Designing an antibody Fv against Cgi121

A histidine on a surface helix, with two isoleucines close by, lay at the centre of the site on the regulatory protein Cgi121 from Methanocaldococcus jannaschii. Histidine offers a binder both a flat ring to lean on and nitrogens for hydrogen bonding.

Target sequence: MIIRGIRGARINNEIFNLGLKFQILNADVVATKKHVLHAINQAKTKKPIAKSFWMEILVRASGQRQIHEAIKIIGAKDGNVCLICEDEETFRKIYELIGGEIDDSVLEINEDKERLIREIFKIRGFGNVVERVLEKIALIELKKE

Starting antibody Fv: VH: QVQLQESGPGLVKPSETLSLTCTVSGFLLLKDGYHWVRQAPGKGLEWLGVIYLQGYENYNTPFTSRLTISVDTSKNQFSLKLSSVTAADTAVYYCARLDSNDNTHWGQGTLVTVSS VL: EIVLTQSPDFQSVTPKEKVTITCRASQSVDSYLHWYQQKPDQSPKLLIKHASTLVSGIPSRFSGSGSGTDFTLTINSLEAEDAATYYCQQGDQYPYTFGQGTKLEIK

Folding the sequences together gives this model.
């Protein structure tokens, strides 16, 4: 499984028609690779909300139970993305279509990104933003049971 | 200025498959949900289902066995297929887009009559 | 499935009066309750999103309130063009559902 940050990607809708096993997230909302790895683990171990494993990663990473809200929160857009692929061949095929520069630093936290993440995940008070995001996505099972 | 336009046959025989296409004048967008809603003559609105480009789809419970929604990004279209139709499926069918600001944009609707 | 019950089913109203339409959900939908206007032979038109947020381009005489299970659409100082059928819709969980509609006529 390949997880890479890409700077300056342009989303090409054709990537969704290739039958490839991948997920692509808005890196501006990703709280480091730890956030992504935790979402992947939940997609493997929790009762699925979405019908596919790759979509479940997006849902879990968003901290939402509703697909619409999940896509709105962490769905990719042109710019900084986190590309998650089954294997290297899948990564190469997607990268050829979206372009940009491979740059894992887009996954790291900075002041502007921390402010956005705290707003989106509704994190109040002090504390490590990464750990607070992991807390929010761990609590997803308690929403509207 | 994104516009939606339904197209397809206005008359379908019972037991056959109702097939409609919605053409989006702009591009299909990753963050948007693409919905079908219908309205039987003189009745209220009934949500049928949604599709997202990422491959997520959801159907209203009565339709799960006979409804398929699909997308064709190369044509900027999404489609509805409803199998085994009866007179109860006679309705105006609307396509709609739920955008990332939670606004909705609707096609003008197309009447489909199920009759022998 | 979340059932939305509107009240009244029908109302005949004098211009410039205040109109109130209610929507009751069978279980909480938080603020994911939206209001639509539909005129004869037209597509639904979104008026209010998330219970109380007025959609851009909709006249300020329309307002929405409520959360959880009880919601209200208000038209202050009704105008003739407001004659239509009004629907509430919940977007909290699939399947999305609509209320049965409220037909509003002008006296």
């Amino acid at each position: 499984m390949i997880i890479r940050g890409i700077r300056g990607a342009r989303i090409n809708n054709e990537i969704f028609n290739l039958g490839l096993k991948f997920q692509i997230l808005n890196a501006d909302v990703v709280a480091t690779k730890k956030h992504v790895l935790h979402a992947i683990n939940q997609a493997k171990t929790k009762k699925p909300i979405a019908k596919s494993f790759w979509m479940e990663i997006l849902v879990r990473a968003s901290g939402q139970r509703q697909i619409h809200e999940a896509i709105k929160i962490i769905g990719a857009k042109d710019g900084n993305v986190c590309l998650i692929c089954e294997d290297e061949e899948t990564f190469r095929k997607i990268y050829e279509l979206i372009g940009g520069e491979i740059d894992d630093s887009v996954l790291e936290i900075n002041e502007d990104k921390e402010r956005l993440i705290r707003e989106i995940f509704k994190i109040r008070g002090f504390g490590n933003v990464v750990e607070r995001v992991l807390e929010k996505i761990a609590l997803i099972e308690l929403k509207k049971e | 200025q994104v516009q939606l336009q339904e197209s397809g046959p206005g008359l379908v025989k019972p037991s056959e498959t109702l097939s409609l296409t919605c053409t989006v004048s702009g591009f299909l967008l990753l963050k948007d949900g693409y919905h079908w809603v219908r309205q039987a003559p003189g009745k209220g609105l009934e949500w049928l289902g949604v599709i997202y480009l990422q491959g997520y789809e959801n159907y209203n419970t009565p339709f799960t066995s006979r409804l398929t929604i699909s997308v064709d990004t190369s044509k900027n279209q999404f489609s509805l297929k409803l199998s085994s139709v009866t007179a109860a499926d006679t309705a105006v069918y609307y396509c709609a887009r739920l955008d990332s600001n939670d606004n909705t944009h609707w096609g003008q609707g197309t009447l489909v009559t199920v009759s022998s | 499935e979340i059932v939305l019950t509107q009240s009244p089913d029908f109302q005949s109203v004098t211009p410039k009066e205040k109109v109130t339409i209610t929507c009751r959900a069978s279980q909480s939908v938080d603020s994911y309750l939206h209001w639509y206007q539909q005129k004869p032979d037209q597509s639904p038109k979104l008026l209010i999103k998330h219970a109380s947020t007025l959609v851009s381009g909709i006249p300020s005489r329309f307002s929405g309130s409520g959360s959880g299970t009880d919601f209200t659409l208000t038209i202050n100082s009704l105008e003739a063009e407001d004659a239509a059928t009004y629907y509430c819709q919940q977007g909290d969980q699939y399947p999305y559902t609509f209320g049965q509609g409220t037909k509003l006529e002008i006296k």

All structures and changes in binding described here were predicted by computation, and none was measured. Residues are numbered sequentially along each chain, not by an antibody scheme. Each variant was made from the best design so far, called the parent, and compared with it.

The first variant changed heavy-chain Leu98 to Gln in CDR-H3, where the leucine rested against that histidine, target His68. Predicted binding was far weaker, and the parent was kept. The variant could not be placed reliably on the target, so no contacts explained the loss. Possibly this interface depended on nonpolar support beside the ring.

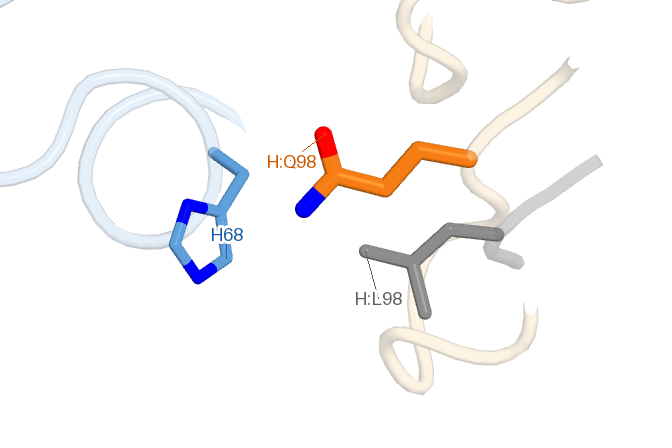
Heavy-chain Leu98 to Gln beside target His68, with the old side chain in gray, the new one in orange and the target in blue. Here and below, any dashes link polar atoms that lie close in one sampled model; the text follows the consensus of the predictions, so the two can differ.

The next variant combined heavy-chain Gln54 to Ile in CDR-H2 with light-chain Tyr32 to Phe in CDR-L1. The glutamine had lain against target Phe16 and Ile71, and the tyrosine against target Glu69. Predicted binding was about the same, and neither mutation was retained. The antibody shifted on the target, leaving both new residues without a lasting contact and breaking hydrogen bonds to target Asn13 and Asn17. The result therefore said little about either side chain in the original arrangement.

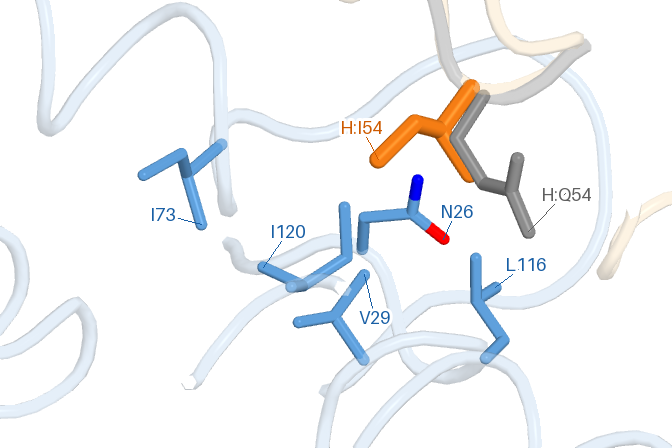
Heavy-chain Gln54 to Ile, with the parent superimposed on the variant and target Asn26, Val29, Ile73, Leu116 and Ile120 drawn.

Light-chain Asp30 to Glu lengthened a CDR-L1 acid that only grazed target Lys144. This left predicted binding essentially unchanged, and the parent stayed. The glutamate found no regular partner, although a few contacts changed elsewhere. The position was probably too peripheral for extra reach to matter.

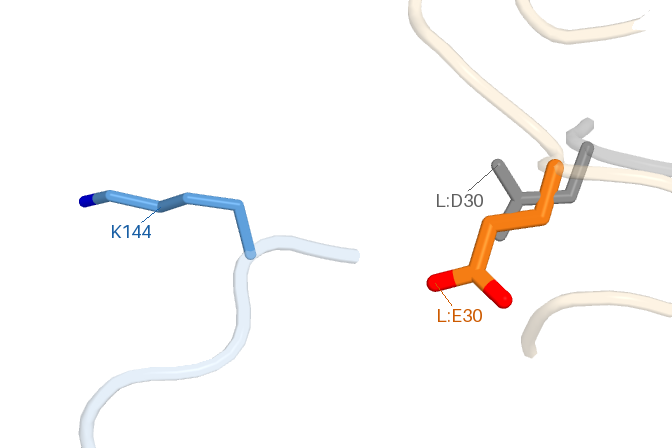
Light-chain Asp30 to Glu, shown with target Lys144.

In CDR-L3, light-chain Gly91 to Ser was paired with light-chain Tyr94 to Phe. The glycine backbone had hydrogen-bonded to target Gln66, while the tyrosine sat against target Ile67. This variant was expected to be a far stronger binder, and it became the parent. The serine only brushed Gln66, and the phenylalanine kept the contact with Ile67. Elsewhere, heavy-chain Asp99 gained a backbone hydrogen bond to target His68, and light-chain Tyr32 settled against Gln66. A ring without a hydroxyl may have suited the nonpolar isoleucine better, but this variant alone could not divide the credit.

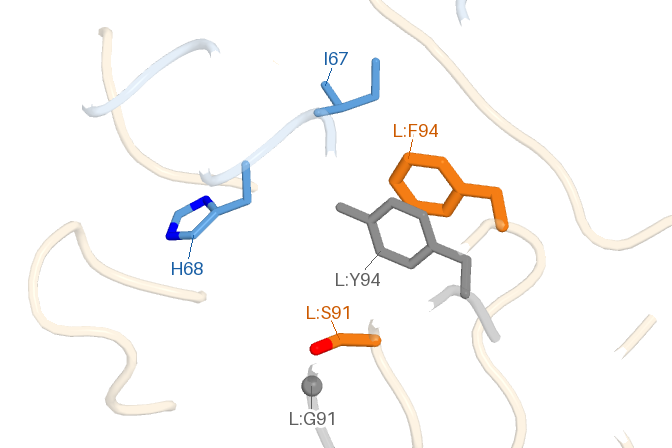
Light-chain Tyr94 to Phe and Gly91 to Ser, shown with target Ile67 and His68.

Heavy-chain Asp102 to Gly was then combined with light-chain Tyr32 to Phe. The CDR-H3 aspartate had made a hydrogen bond to target His68 and a salt bridge with target Lys72, though it lay near the like charge of target Glu69. The tyrosine had touched Glu69 and hydrogen-bonded to target Gln66. Predicted binding became much weaker, and the pair was dropped. No dependable bound structure emerged. Losing the polar bonds plausibly outweighed any relief of charge repulsion, although neither mutation could be blamed alone.

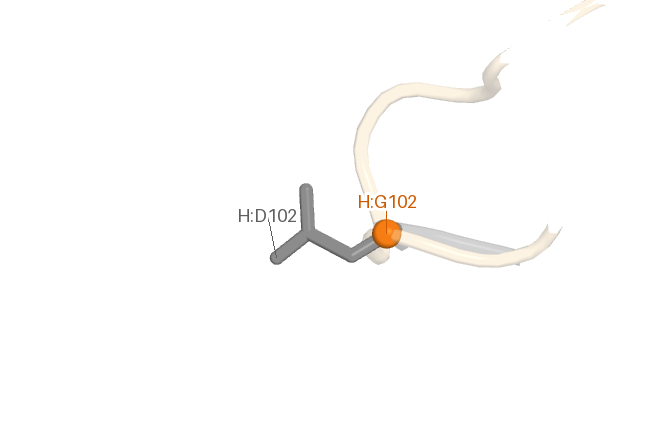
Heavy-chain Asp102 to Gly, with the parent superimposed on the variant.

Another variant joined heavy-chain Tyr52 to Met with heavy-chain Ser100 to Gln. The CDR-H2 tyrosine had covered target Ile67, His68 and Ile71 and hydrogen-bonded to the histidine, whereas the CDR-H3 serine only skimmed target His68 and Lys72. The result was expected to be a much weaker binder and was set aside. Its position on the target was uncertain. Methionine has neither a ring nor a hydroxyl, which made loss of the tyrosine a plausible cause, but the mutations were not separated.

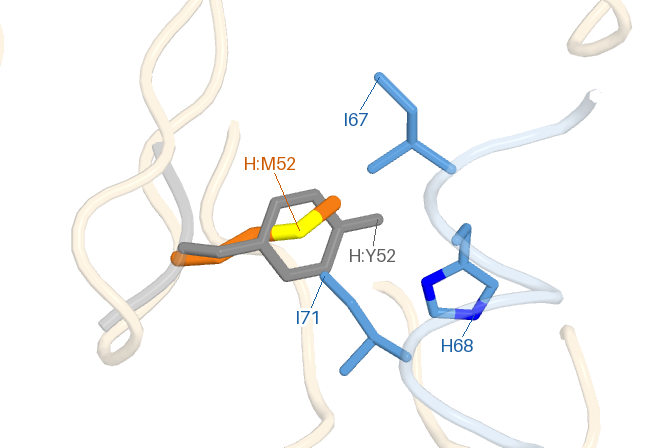
Heavy-chain Tyr52 to Met, shown with target Ile67, His68 and Ile71.

Light-chain Ser28 to Arg came together with light-chain Asp92 to Thr. The CDR-L1 serine had no consistent target contact, and the CDR-L3 aspartate hydrogen-bonded to target Gln66. Predicted binding was weaker, so the parent remained. The arginine found no partner, and the threonine held Gln66 through a backbone hydrogen bond. Despite some new heavy-chain contacts, the bond from heavy-chain Asp99 to target His68 disappeared, as did the contact of light-chain Tyr32 with target Glu69. Together the mutations may have loosened the hold on the central helix.

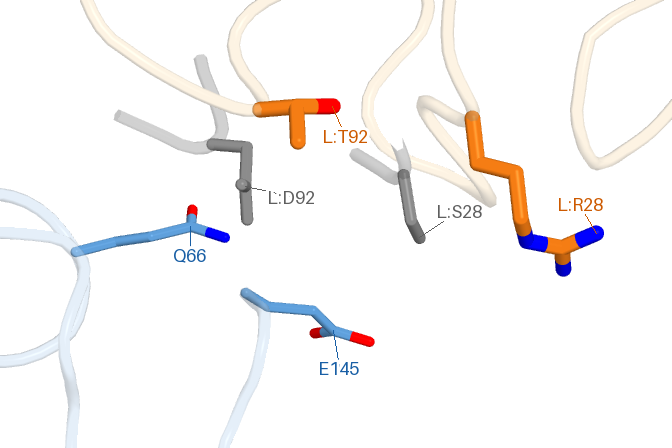
Light-chain Asp92 to Thr and Ser28 to Arg, shown with target Gln66 and Glu145.

Light-chain Phe94 to Leu replaced the ring lying on target Ile67 with a smaller, branched side chain. The variant was expected to be a weaker binder and was not kept. Leucine scarcely reached Ile67, and heavy-chain Asp99 lost its bond to target His68, while new light-chain contacts appeared at target Glu145. Nonpolar character alone seemed insufficient without the reach of the ring.

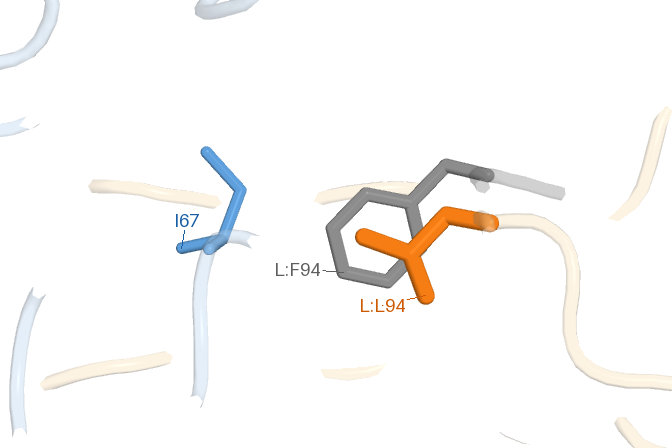
Light-chain Phe94 to Leu, shown with target Ile67.

Light-chain Phe94 to Tyr restored the starting residue against target Ile67 while leaving light-chain Ser91 in place. Predicted binding was weaker, and phenylalanine stayed. Tyrosine still touched Ile67, but the hydrogen bonds from heavy-chain Asp99 to target His68 and from light-chain Asp92 to target Gln66 were lost. This reversal isolated the hydroxyl and indicated that phenylalanine had contributed to the earlier gain, perhaps by letting neighbouring loops seat more closely.

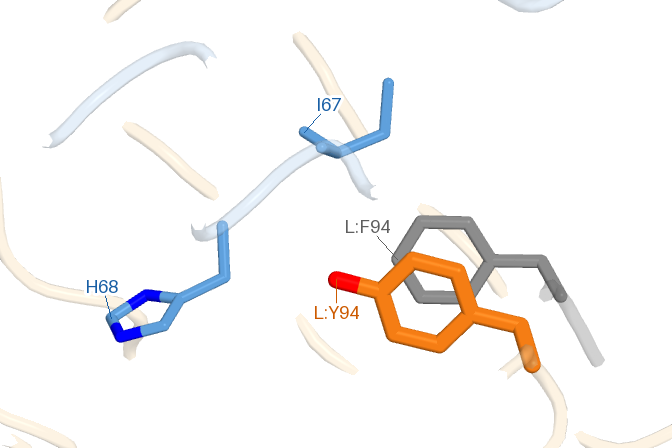
Light-chain Phe94 to Tyr, shown with target Ile67 and His68.

Heavy-chain Asp99 to Gly removed the side chain of the CDR-H3 residue whose backbone bonded to target His68. Far weaker binding was predicted, and the mutation was discarded. There was no trustworthy complex to inspect. Glycine retains the backbone groups but adds flexibility, so the aspartate may have helped hold the loop in shape.

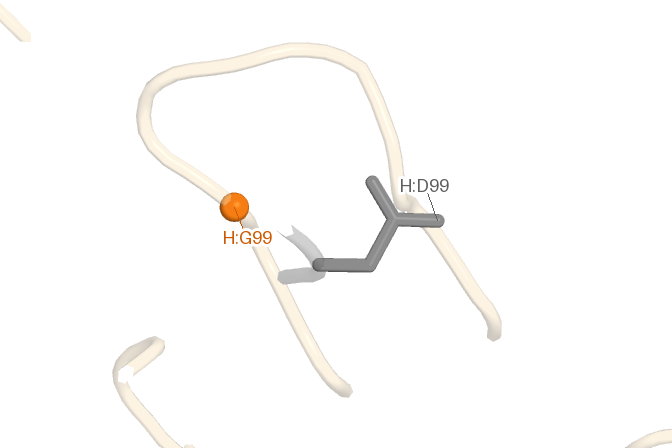
Heavy-chain Asp99 to Gly, with the parent superimposed on the variant.

Heavy-chain Leu28 to Thr and heavy-chain Leu53 to Thr altered two neighbours of target Asn13. The first, in CDR-H1, had made a backbone hydrogen bond to it, and the second, in CDR-H2, had leaned on it. This variant was expected to be a weaker binder, and both leucines stayed. Heavy-chain Thr28 lost touch with the target, and Thr53 only grazed target Asn13 and Phe16. Heavy-chain Leu30 also traded Phe16 for target Ile11. The smaller, more polar pair probably covered this edge of the site less well.

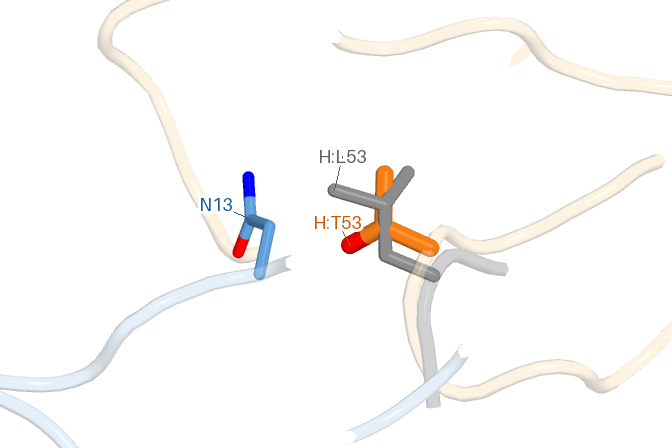
Heavy-chain Leu53 to Thr, shown with target Asn13.

Light-chain Phe94 to Thr put a short, polar residue in place of the ring on target Ile67. Predicted binding weakened, and the parent was retained. Threonine made no persistent target contact. Taken with leucine and tyrosine, it suggested that this position needed both enough length to reach Ile67 and a nonpolar tip.

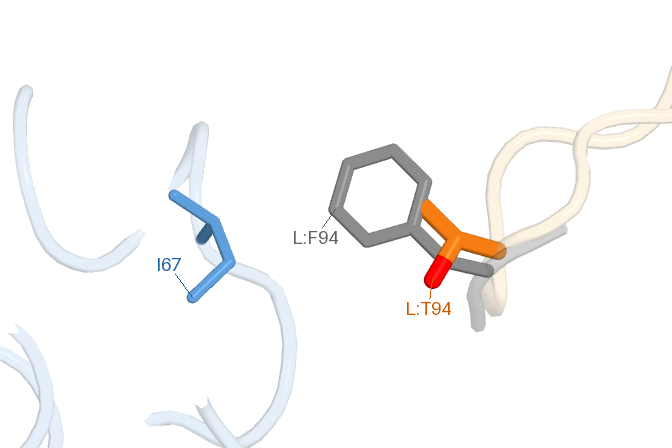
Light-chain Phe94 to Thr, shown with target Ile67.

Heavy-chain Gln54 to Ile was next made alone, in a parent where the glutamine touched target Phe16. Predicted binding was far stronger, and this variant became the parent. The isoleucine nestled among target Phe16, Met55 and Ile71, although heavy-chain contacts with target Asn13 were lost. A branched hydrocarbon probably suited this oily patch better than an amide, which gives up bonds to water when buried. The same mutation had earlier brought no gain, but with light-chain Phe32 and a different parent, either of which could have masked its effect.

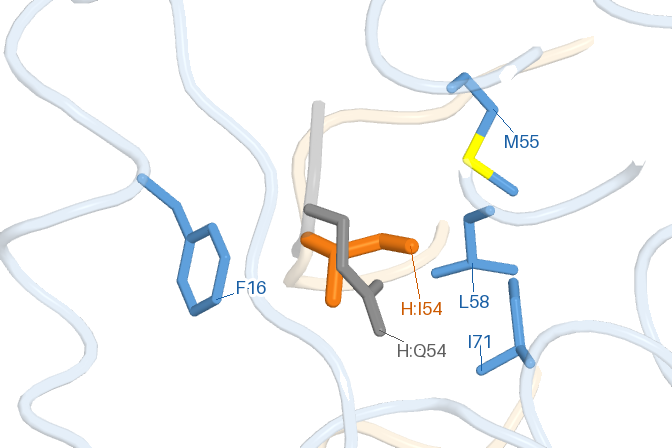
Heavy-chain Gln54 to Ile, shown with target Phe16, Met55, Leu58 and Ile71.

Heavy-chain Leu98 to Gln was repeated in this parent, where the leucine still lay against target His68. Predicted binding hardly changed, and leucine was kept. Glutamine also rested on the histidine, while the heavy chain gained contacts at target Lys51 and lost others at target Gly75 and His68. The contrast with the first variant suggested that an interface better supported elsewhere could tolerate a previously costly mutation.

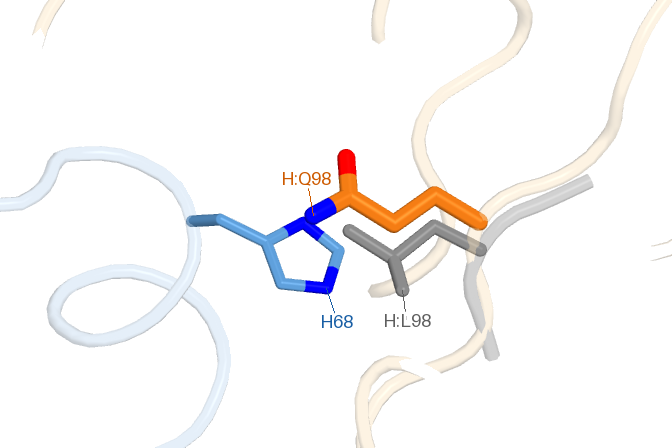
Heavy-chain Leu98 to Gln, shown with target His68.

Heavy-chain Lys31 to Tyr was paired with heavy-chain Tyr56 to Ile. The CDR-H1 lysine had lain along target Ile71 and Gly75 and hydrogen-bonded to the backbone of target Lys72 and Gly75. The CDR-H2 tyrosine had spanned target Ala50, Met55 and Ile67. The variant was expected to be a far weaker binder and went no further. Its placement was too uncertain to interpret. Tyrosine could hardly mimic an amine reaching backbone carbonyls, and isoleucine offered less surface than a ring, so either mutation or both may have been responsible.

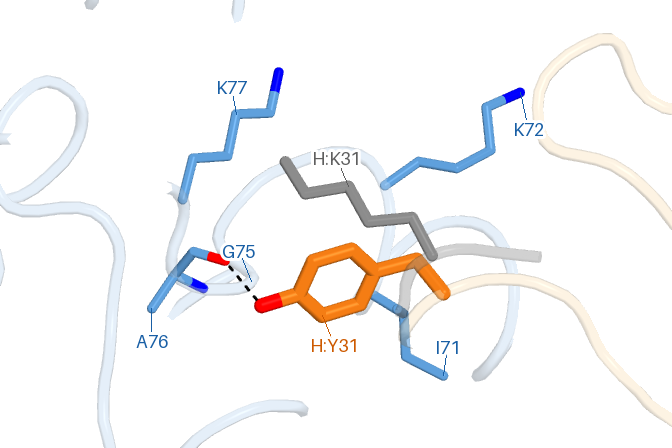
Heavy-chain Lys31 to Tyr, shown with target Ile71, Lys72, Gly75, Ala76 and Lys77.

Heavy-chain Asn58 to Asp placed a negative charge on a CDR-H2 residue that lightly touched target Lys51. Stronger binding was predicted, and the mutation was carried forward. The aspartate lay against Lys51 and formed a salt bridge with it, while heavy-chain Tyr56 gained a hydrogen bond to that lysine's backbone. Because aspartate and asparagine are nearly the same shape, complementary charge was the likely reason.

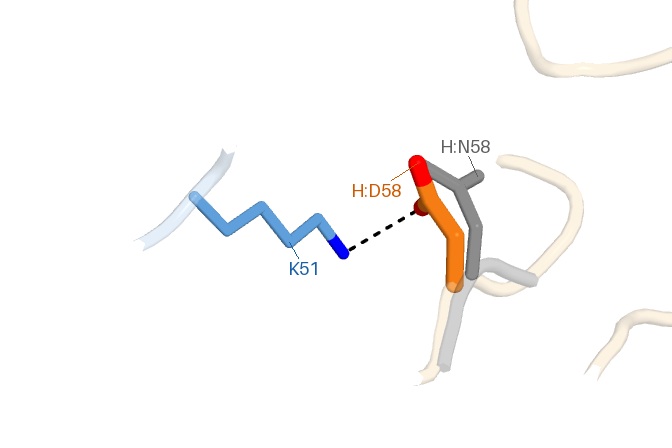
Heavy-chain Asn58 to Asp, shown with target Lys51.

Heavy-chain Leu98 to His exchanged the leucine resting on target His68 for a polar ring. Predicted binding stayed about level, and the parent was kept. The new histidine both touched and hydrogen-bonded to His68, but heavy-chain Asp102 lost its own bond to that residue. One hydrogen bond had apparently replaced another.

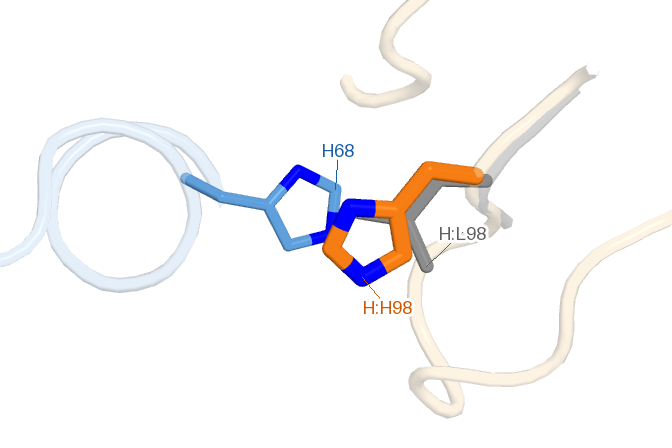
Heavy-chain Leu98 to His, shown with target His68.

Heavy-chain Ser100 to Tyr enlarged a residue that just brushed target Lys72. The variant was expected to bind about as well as the parent and was not adopted. The tyrosine lay along Lys72 and made a backbone hydrogen bond to it. These added contacts did not explain the unchanged prediction, although restraining a flexible lysine can cost as much as it returns.

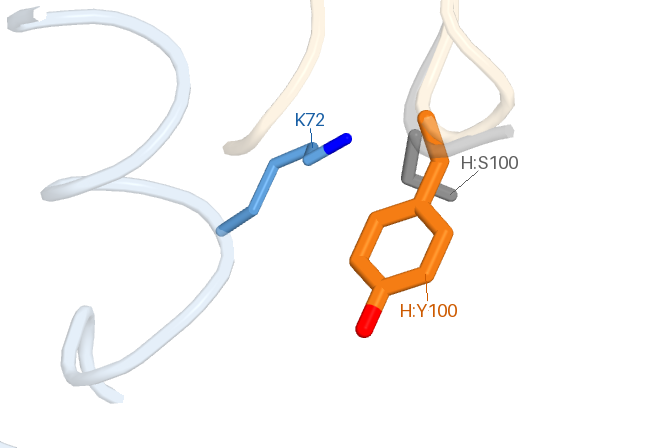
Heavy-chain Ser100 to Tyr, shown with target Lys72.

The best design overall carried light-chain Gly91 to Ser and Tyr94 to Phe, with heavy-chain Gln54 to Ile and Asn58 to Asp. It was expected to be a far stronger binder than the starting antibody, and its interface was modelled with confidence.

Final sequence: VH: QVQLQESGPGLVKPSETLSLTCTVSGFLLLKDGYHWVRQAPGKGLEWLGVIYLIGYEDYNTPFTSRLTISVDTSKNQFSLKLSSVTAADTAVYYCARLDSNDNTHWGQGTLVTVSS VL: EIVLTQSPDFQSVTPKEKVTITCRASQSVDSYLHWYQQKPDQSPKLLIKHASTLVSGIPSRFSGSGSGTDFTLTINSLEAEDAATYYCQQSDQFPYTFGQGTKLEIK

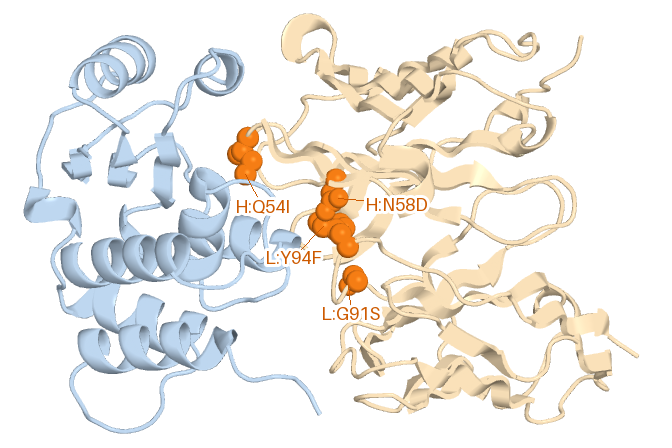
The whole final complex, with the target in pale blue, the antibody in pale orange and the side chains that differ from the start as orange spheres.

The predictions favored a binder that surrounded target His68 with heavy-chain Tyr52, the backbone of Asp99 and the acid of Asp102, which also paired with target Lys72. Beside this centre they favored nonpolar side chains of suitable shape: phenylalanine at light-chain position 94 against target Ile67, and isoleucine at heavy-chain position 54 among target Phe16, Met55 and Ile71. An acid at heavy-chain position 58 suited target Lys51. Further support came from heavy-chain Lys31 bonding to the target backbone, the broad ring of heavy-chain Tyr56, and light-chain Tyr32 and Asp92 bonding to target Gln66, although these, like heavy-chain Tyr52 and Asp102, were changed only in double mutants.

The predictions argued against glycine at heavy-chain position 99, a smaller or hydroxyl-bearing residue at light-chain position 94, paired threonines at heavy-chain positions 28 and 53, and combinations that removed the interface's heavy-chain tyrosines. Heavy-chain position 98 tolerated polar residues in the later parents, but neither extra contacts there or at heavy-chain position 100 nor a longer acid at light-chain position 30 strengthened predicted binding.